# Designing a minibinder against a bacterial DUF3426 domain-containing protein

The binder covers an exposed strand edge on a bacterial DUF3426 domain-containing protein, together with a largely nonpolar patch on the neighbouring strands.

Target sequence: MKVLYSLVCEDANVRPDGRMDVHGVFHELPAPGFPARQDHLVLVAVLEWEDGESGTQRFSIDLLDPSDSPCGTLHVETEVLPRVTRMAPPRTMLVFPIADAFFPSAGSYRFVLQFGGAGEQLAGLRLIHDPK

Starting binder, 74 residues: DRREVTLKYLPEGSDATLRVYDEDGNLLDEKFYKAEDGQVDYSIEVDSYRVTFEVYDENGKKVQSVTQEQHEPN

Predicted complex (target, then binder):
Amino acid sequence: MKVLYSLVCEDANVRPDGRMDVHGVFHELPAPGFPARQDHLVLVAVLEWEDGESGTQRFSIDLLDPSDSPCGTLHVETEVLPRVTRMAPPRTMLVFPIADAFFPSAGSYRFVLQFGGAGEQLAGLRLIHDPK
Amino acid sequence: DRREVTLKYLPEGSDATLRVYDEDGNLLDEKFYKAEDGQVDYSIEVDSYRVTFEVYDENGKKVQSVTQEQHEPN
């Protein structure tokens, strides 16, 4: 399995034809103080599966704070269809809306995908203290 | 403390059933989606630290499960 791309945005939706609409990609969030809450954000990740990785697949995604401590975890179990001969590898399009996101401190946050005992970094964002 | 948890899922050409469970396995909600609805887009307000979403296809096969777990710092 490999991550084709990942991003954090304000909203994302997958069209019936399999294309994705992504709105408001961002890398930084200002907050007047900490701990901070964000009403809504969306994590997007697109995974591409290797031959032999069809069937039921399990992985987790951790949000790590600036001290690399988990703030939250998603555990995912999903079905991966077998690759059709000479077609593109099978892909899983992940769109995870996160409501009432909690950020205990300023600094760099990152999403890390854990699969097969290995971690792969997804999107991240920086929380910036901006008291105005 | 109550919090909102959400799920988005794209069923591929199938009607879908969403089931939502708390950490004790209690069914919190069940929703049905038609194939023409495009994607499952669901929210619920809960006070559980762990919520599990299960998505079933029209044949009753579980095609995705997502468990959201909140970690509290000490």
């Amino acid at each position: 399995m490999k991550v084709l791309y990942s991003l954090v945005c304000e909203d994302a939706n997958v069209r019936p034809d399999g294309r994705m609409d992504v709105h408001g990609v961002f890398h930084e969030l200002p907050a007047p103080g900490f701990p901070a809450r964000q009403d809504h954000l969306v994590l997007v990740a697109v995974l591409e599966w290797e031959d032999g990785e069809s069937g039921t697949q399990r992985f987790s995604i951790d949000l790590l704070d600036p001290s690399d401590s988990p703030c939250g975890t998603l555990h995912v179990e999903t079905e991966v269809l077998p690759r059709v001969t000479r077609m593109a590898p099978p892909r899983t399009m992940l769109v995870f809306p996160i409501a009432d996101a909690f950020f205990p401190s300023a600094g760099s946050y990152r999403f890390v995908l854990q699969f097969g005992g290995a971690g792969e970094q997804l999107a991240g964002l920086r929380l910036i203290h901006d008291p105005k | 403390d109550r919090r909102e948890v959400t799920l988005k899922y794209l069923p591929e050409g199938s009607d879908a059933t969403l089931r939502v469970y708390d950490e004790d396995g209690n069914l919190l909600d069940e929703k049905f989606y038609k194939a023409e609805d495009g994607q499952v887009d669901y929210s619920i307000e809960v006070d559980s630290y762990r919520v599990t979403f299960e998505v079933y296809d029209e044949n009753g096969k579980k095609v995705q499960s997502v468990t959201q777990e909140q970690h509290e710092p000490n």

The binder's sixth strand pairs with the backbone from target Thr73 to Glu79, while its first strand lies across target Val95 and Pro97. All structures and binding outcomes here are computed rather than measured. Each round makes substitutions in the current lead, the best binder so far.

## Round 1: Leu10Phe, Val63Glu, Glu69Ile

Problem: Leu10 touches target Val14, while Val63 and Glu69 pair with the target's edge strand. What is the expected outcome of these substitutions?

Solution: Probably much diminished binding, so the starting design stays. No reliable complex emerges to reveal the cause.

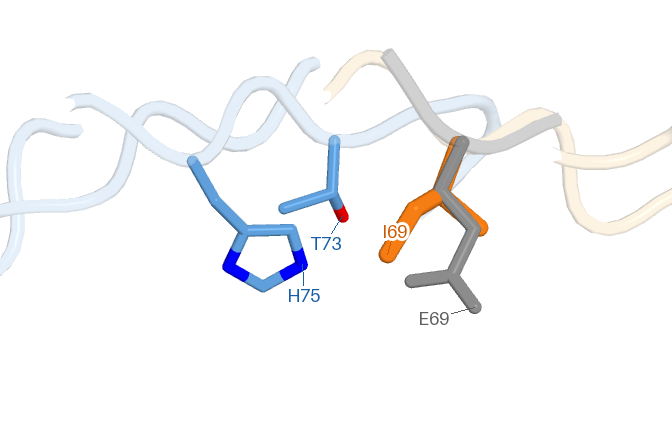
Glu69Ile near target Thr73 and His75, with the old side chain gray, the new one orange and target residues blue. These views use one predicted model apiece and draw its polar contacts as dashes; the text goes by what most predictions agree on, which may be fewer bonds.

## Round 2: Lys8Phe, Ser65Trp

Problem: Lys8 forms a salt bridge with target Asp11, and Ser65 pairs with target Glu77. How should this variant compare with the current lead?

Solution: Binding is likely far poorer. The binder cannot be placed with confidence, perhaps because the aromatic rings crowd the interface.

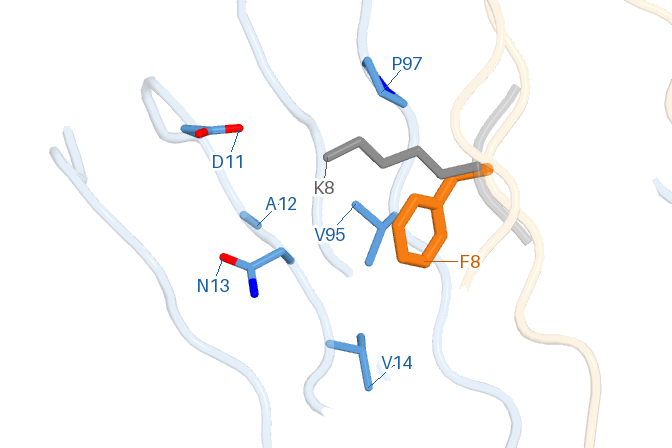
Lys8Phe near target Asp11, Asn13, Val95 and Pro97.

## Round 3: Val66Glu, Thr67Ser, Gln68Met

Problem: Val66 rests on target Val76 and Phe96, Thr67 on target His75, and Gln68 on target Leu74. What consequence does replacing them have?

Solution: Predicted binding weakens. Met68 reaches target Phe96, but Glu66 loses it, and Ser67 keeps only its backbone bond. A charge probably suits this nonpolar patch poorly.

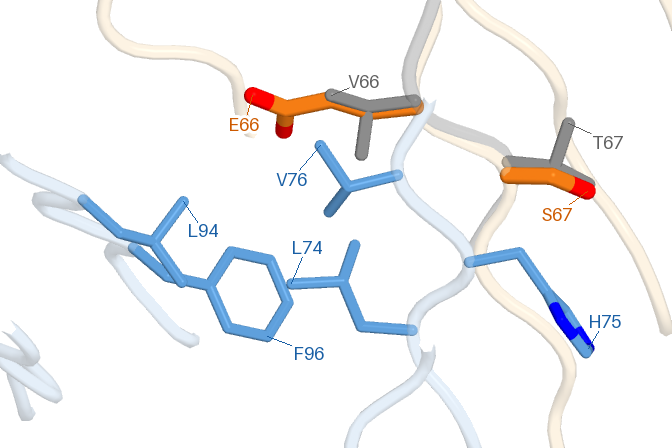
Val66Glu and Thr67Ser near target His75, Val76 and Phe96.

## Round 4: Thr6Ser, Glu69Leu

Problem: Thr6 hydrogen-bonds to the backbone of target Pro97, and Glu69 to target Thr73 and His75. What outcome is expected?

Solution: Probably much diminished binding, with no dependable structure. Leucine's side chain cannot hydrogen-bond, which may contribute.

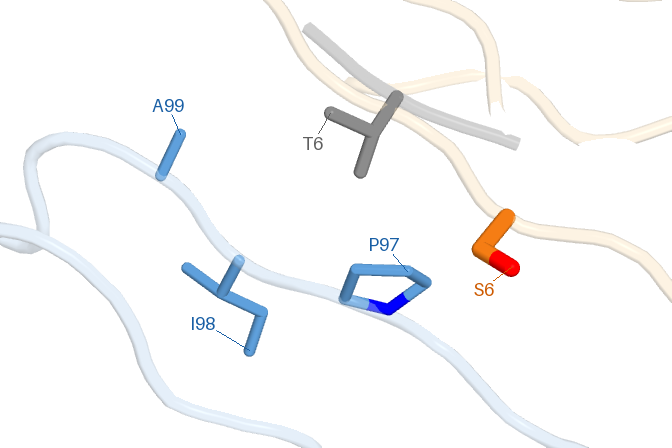
Thr6Ser beside target Pro97, Ile98 and Ala99.

## Round 5: Glu4Tyr, Lys8Trp, Gln64Asn

Problem: Glu4 touches target Ala99, Lys8 lies across target Val95 and Pro97, and Gln64 hydrogen-bonds to target Thr78. How should the variant compare?

Solution: Binding is likely severely impaired, and placement is uncertain. A second failure with an aromatic at position 8 hints at limited room there.

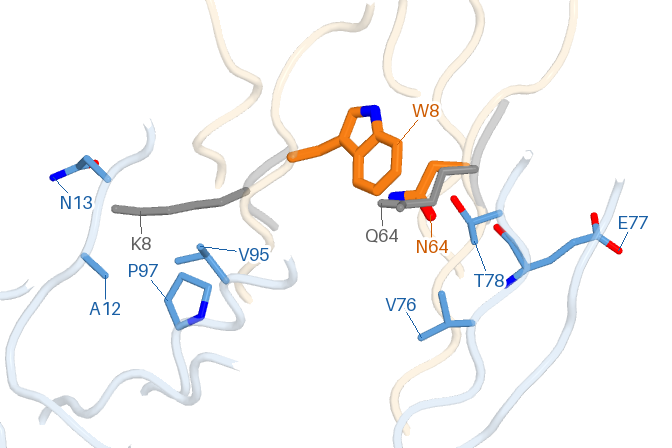
Lys8Trp and Gln64Asn with target Asn13, Thr78 and Val95.

## Round 6: Glu12Arg, Lys61Arg, Ser65Asn

Problem: Glu12 grazes target Leu81, Lys61 leans on target Glu79, and Ser65 pairs with target Glu77. What do these substitutions do?

Solution: Predicted binding becomes far weaker. No trustworthy contacts are available to explain why.

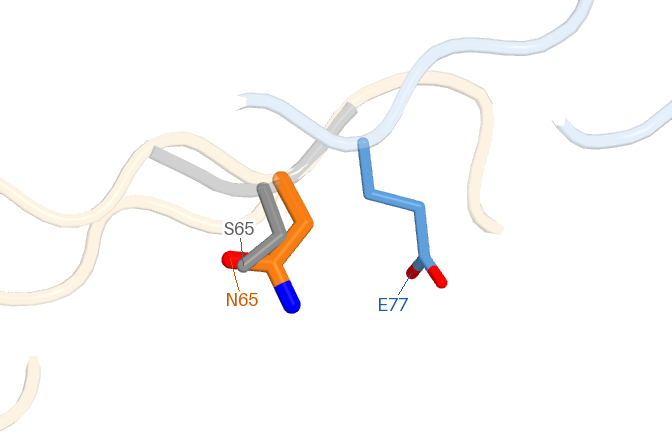
Ser65Asn opposite target Glu77.

## Round 7: Leu10Pro, Pro11Leu, Glu36Ser

Problem: Leu10 touches target Val14, while Pro11 and Glu36 make no lasting contact. What outcome is expected?

Solution: Probably improved binding, and this variant becomes the current lead. Pro10 touches both Val14 and Met93 of the target, Leu11 stays out of contact, and Ser36 grazes target Pro16. Binder Gln39, Gln64 and Glu69 also gain packing. Proline's compact ring may fit this nonpolar spot better, though its effect is not isolated.

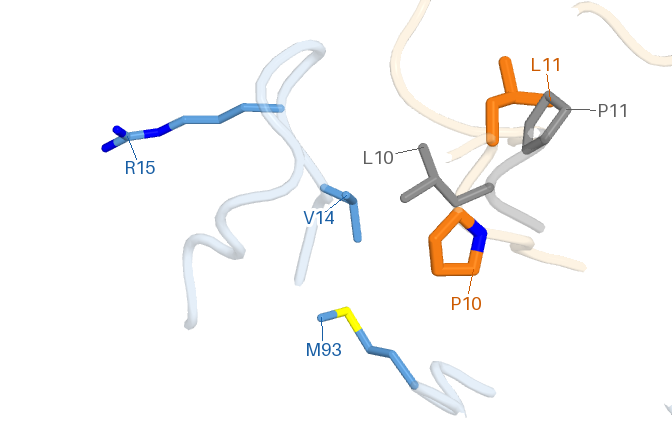
Leu10Pro and Pro11Leu near target Val14, Arg15 and Met93.

## Round 8: Gln39Pro, Gln64His

Problem: Gln39 hydrogen-bonds to target Asn13 and Val14, and Gln64 to target Thr78. How should the variant compare with the current lead?

Solution: Binding is likely far poorer. The binder docks differently, with Pro39 disengaged and His64 brushing target Val95 to Pro97. The glutamine amides may help set its orientation.

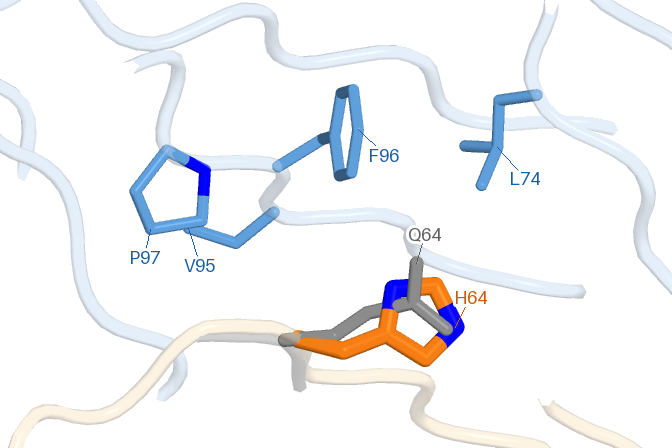
Gln64His with target Leu74, Val95, Phe96 and Pro97.

## Round 9: Pro10Leu, Thr67Gln

Problem: Pro10 sits against target Val14 and Met93, and Thr67 against target His75. What follows from replacing them?

Solution: Predicted binding drops sharply. Gln67 preserves the old contacts, but Leu10 loses target Met93 and packing thins elsewhere. This suggests that proline matters, without clearing Gln67.

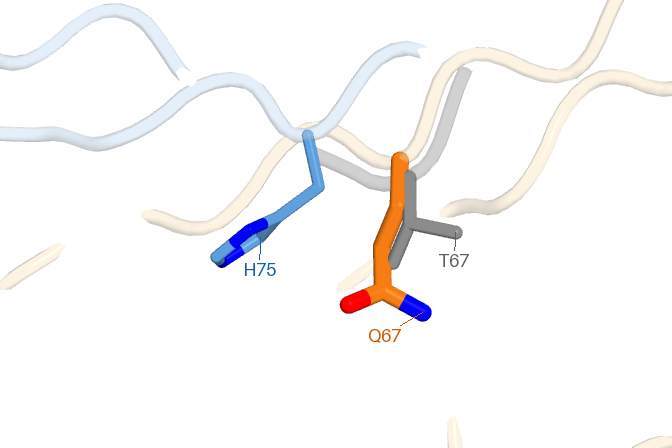
Thr67Gln beside target His75.

## Round 10: Gln39Ser, Gln64His

Problem: Gln39 engages target Asn13 and Val14, and Gln64 target Val76 and Thr78. What is expected of this pair?

Solution: Probably much diminished binding. The binder again sits differently, and Ser39 makes no lasting contact. His64, shared with round 8, is a suspect, but both rounds also remove Gln39.

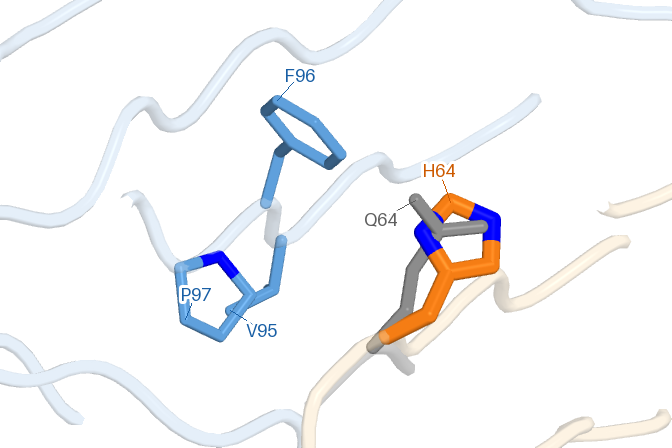
Gln64His near target Val95, Phe96 and Pro97.

## Round 11: Asp41Asn, Gln64Asp, Asn74Leu

Problem: Asp41 grazes target Asn13, Gln64 lies on target Val76 and Thr78, and Asn74 has no steady partner. How should the variant compare?

Solution: Binding is likely severely impaired, with no credible docking. Aspartate, shorter and charged, may be unable to stand in for Gln64.

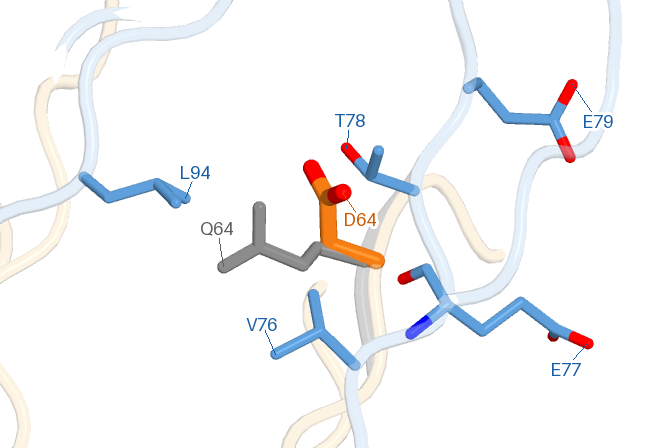
Gln64Asp near target Val76, Glu77, Thr78 and Glu79.

## Round 12: Thr6Ala, Lys8Gly

Problem: Thr6 hydrogen-bonds to target Pro97, and Lys8 makes polar contacts with target Asp11, Ala12 and Asn13. What consequence does trimming both have?

Solution: Predicted binding strengthens, and both substitutions join the current lead. Those polar bonds vanish, but Ala6 still touches target Pro97, Leu7 now meets target Phe96, and Glu4 gains a backbone hydrogen bond to target Asp100. Smaller side chains may let the first strand settle closer.

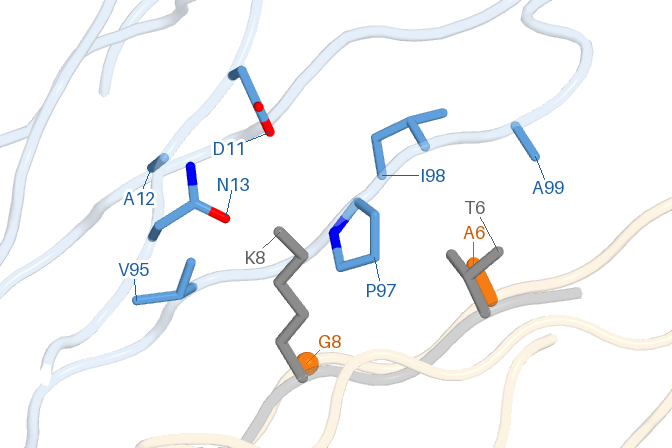
Lys8Gly and Thr6Ala with target Asp11, Asn13, Val95 and Pro97.

## Round 13: Glu4Lys, Lys62Ile, Glu69Asn

Problem: Glu4 sits near the like-charged target Asp100, Lys62 grazes target Glu77 and Glu79, and Glu69 bonds to target Thr73 and His75. What outcome is expected?

Solution: Probably little change in binding, so the current lead stays. Lys4 removes the like-charge pairing, but Asn69 disengages and binder Leu7 and His71 lose contacts. These effects may cancel.

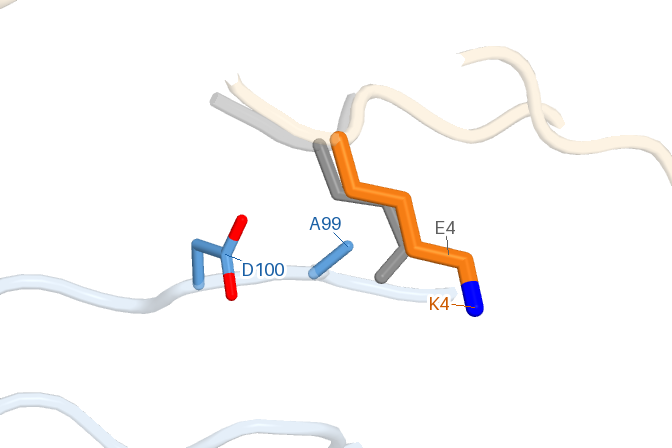
Glu4Lys beside target Ala99 and Asp100.

## Round 14: Arg3Phe, Val66Gln, His71Thr

Problem: Arg3 grazes target Asp100, Val66 nestles among target Leu74, Val76 and Phe96, and His71 contacts target Pro70 to Thr73. How should the variant compare?

Solution: Binding is likely far poorer. Phe3 finds no partner, Gln66 retains only target Val76, and Thr71 makes just a backbone bond to target Thr73. Lost packing at 66, 71 or both is a plausible cause.

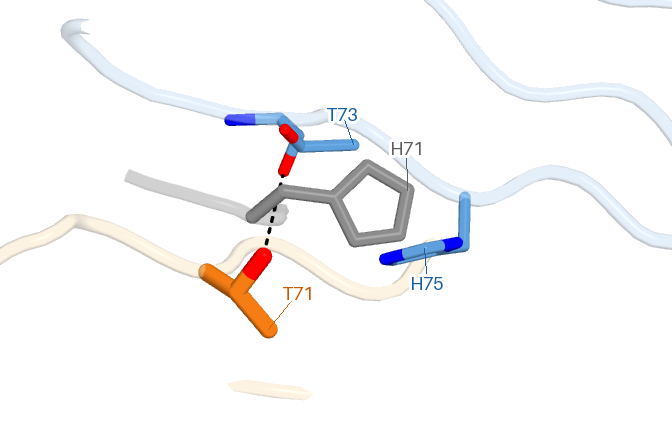
His71Thr near target Thr73 and His75.

## Round 15: Gly8Lys, Asp37Glu, Val63Ile

Problem: Gly8 skims target Val95 to Pro97, Asp37 grazes target Val14, and Val63 pairs with target Glu79. What do these substitutions do?

Solution: Predicted binding is about the same, and they are not kept. Lys8 recovers its salt bridge and hydrogen bonds, and Ile63 maintains the pairing. Round 12's gain may therefore owe more to Ala6, though no variant isolates it.

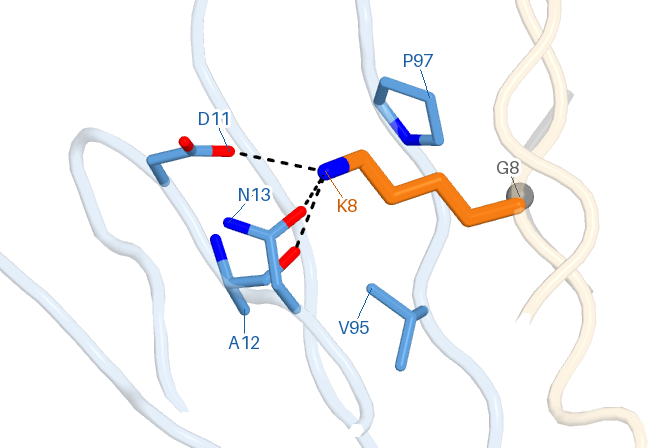
Gly8Lys near target Asp11, Ala12 and Asn13.

## Round 16: Arg3Pro, Pro10Glu

Problem: Arg3 brushes target Asp100, and Pro10 rests on target Val14 and Met93. What outcome is expected?

Solution: Probably much diminished binding. Neither new residue holds a contact, the binder shifts, and Gln39 loses its bond to target Val14. Glutamate likely suits the nonpolar spot poorly, and Pro3 may distort its strand.

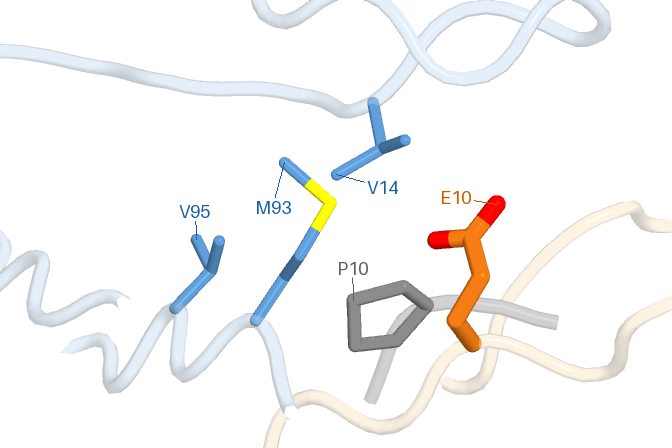
Pro10Glu near target Val14, Met93 and Val95.

## Round 17: Glu4Gln, Val63Leu, Ser65Gly

Problem: Glu4 contacts target Ala99 and Asp100, while Val63 and Ser65 pair with target Glu79 and Glu77. How should the variant compare?

Solution: Binding is likely comparable, and the current lead stays. All three backbone bonds persist, presumably because they need no particular side chain, and Lys62 regains a salt bridge to target Glu77.

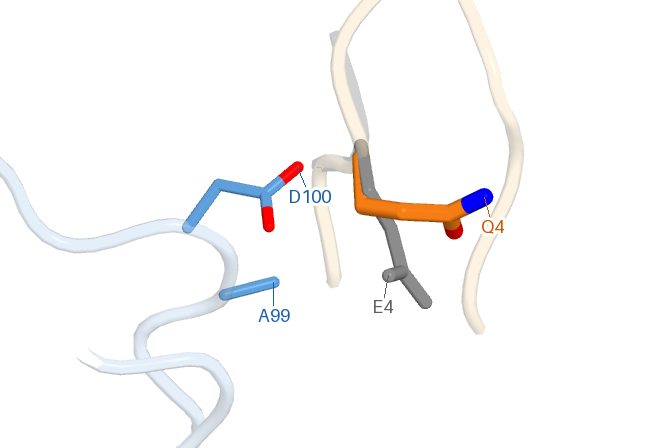
Glu4Gln beside target Ala99 and Asp100.

## What this target wants from a binder

The best design comes from round 12. It carries Thr6Ala, Lys8Gly, Leu10Pro, Pro11Leu and Glu36Ser, and is predicted to bind far better than the start, with a confidently modelled interface.

Final sequence: DRREVALGYPLEGSDATLRVYDEDGNLLDEKFYKASDGQVDYSIEVDSYRVTFEVYDENGKKVQSVTQEQHEPN

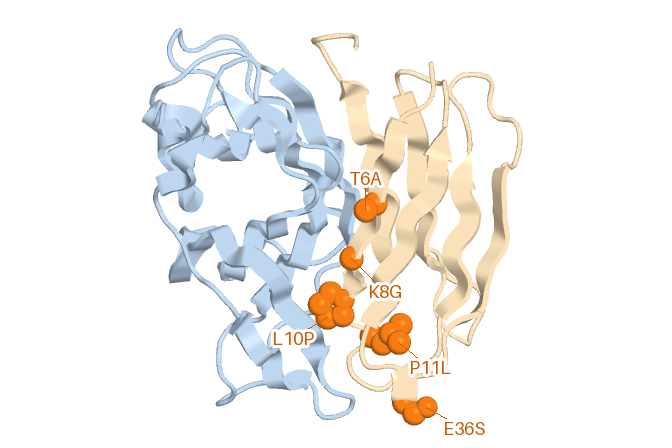
The final complex, with the target pale blue, the binder pale orange and side chains that differ from the start as orange spheres.

The predictions favor backbone pairing from binder positions 63 to 71 along the target's edge strand. Beside that pairing, they favor nonpolar Val66 against target Leu74, Val76 and Phe96, His71 at the far end, and hydrogen-bonding glutamines at 39 and 64. On the first strand, they favor a small alanine at 6, glycine or lysine at 8, and proline at 10 against target Val14 and Met93. Binder position 4 tolerates glutamate, lysine or glutamine, and 63 accepts branched nonpolar residues.

The predictions disfavor aromatics at 8, glutamate at 10, polar or charged residues at 66, larger side chains at 65, nonpolar ones at 69, and replacing Gln39 or Gln64. Because every round combines substitutions, each single-position preference remains an inference.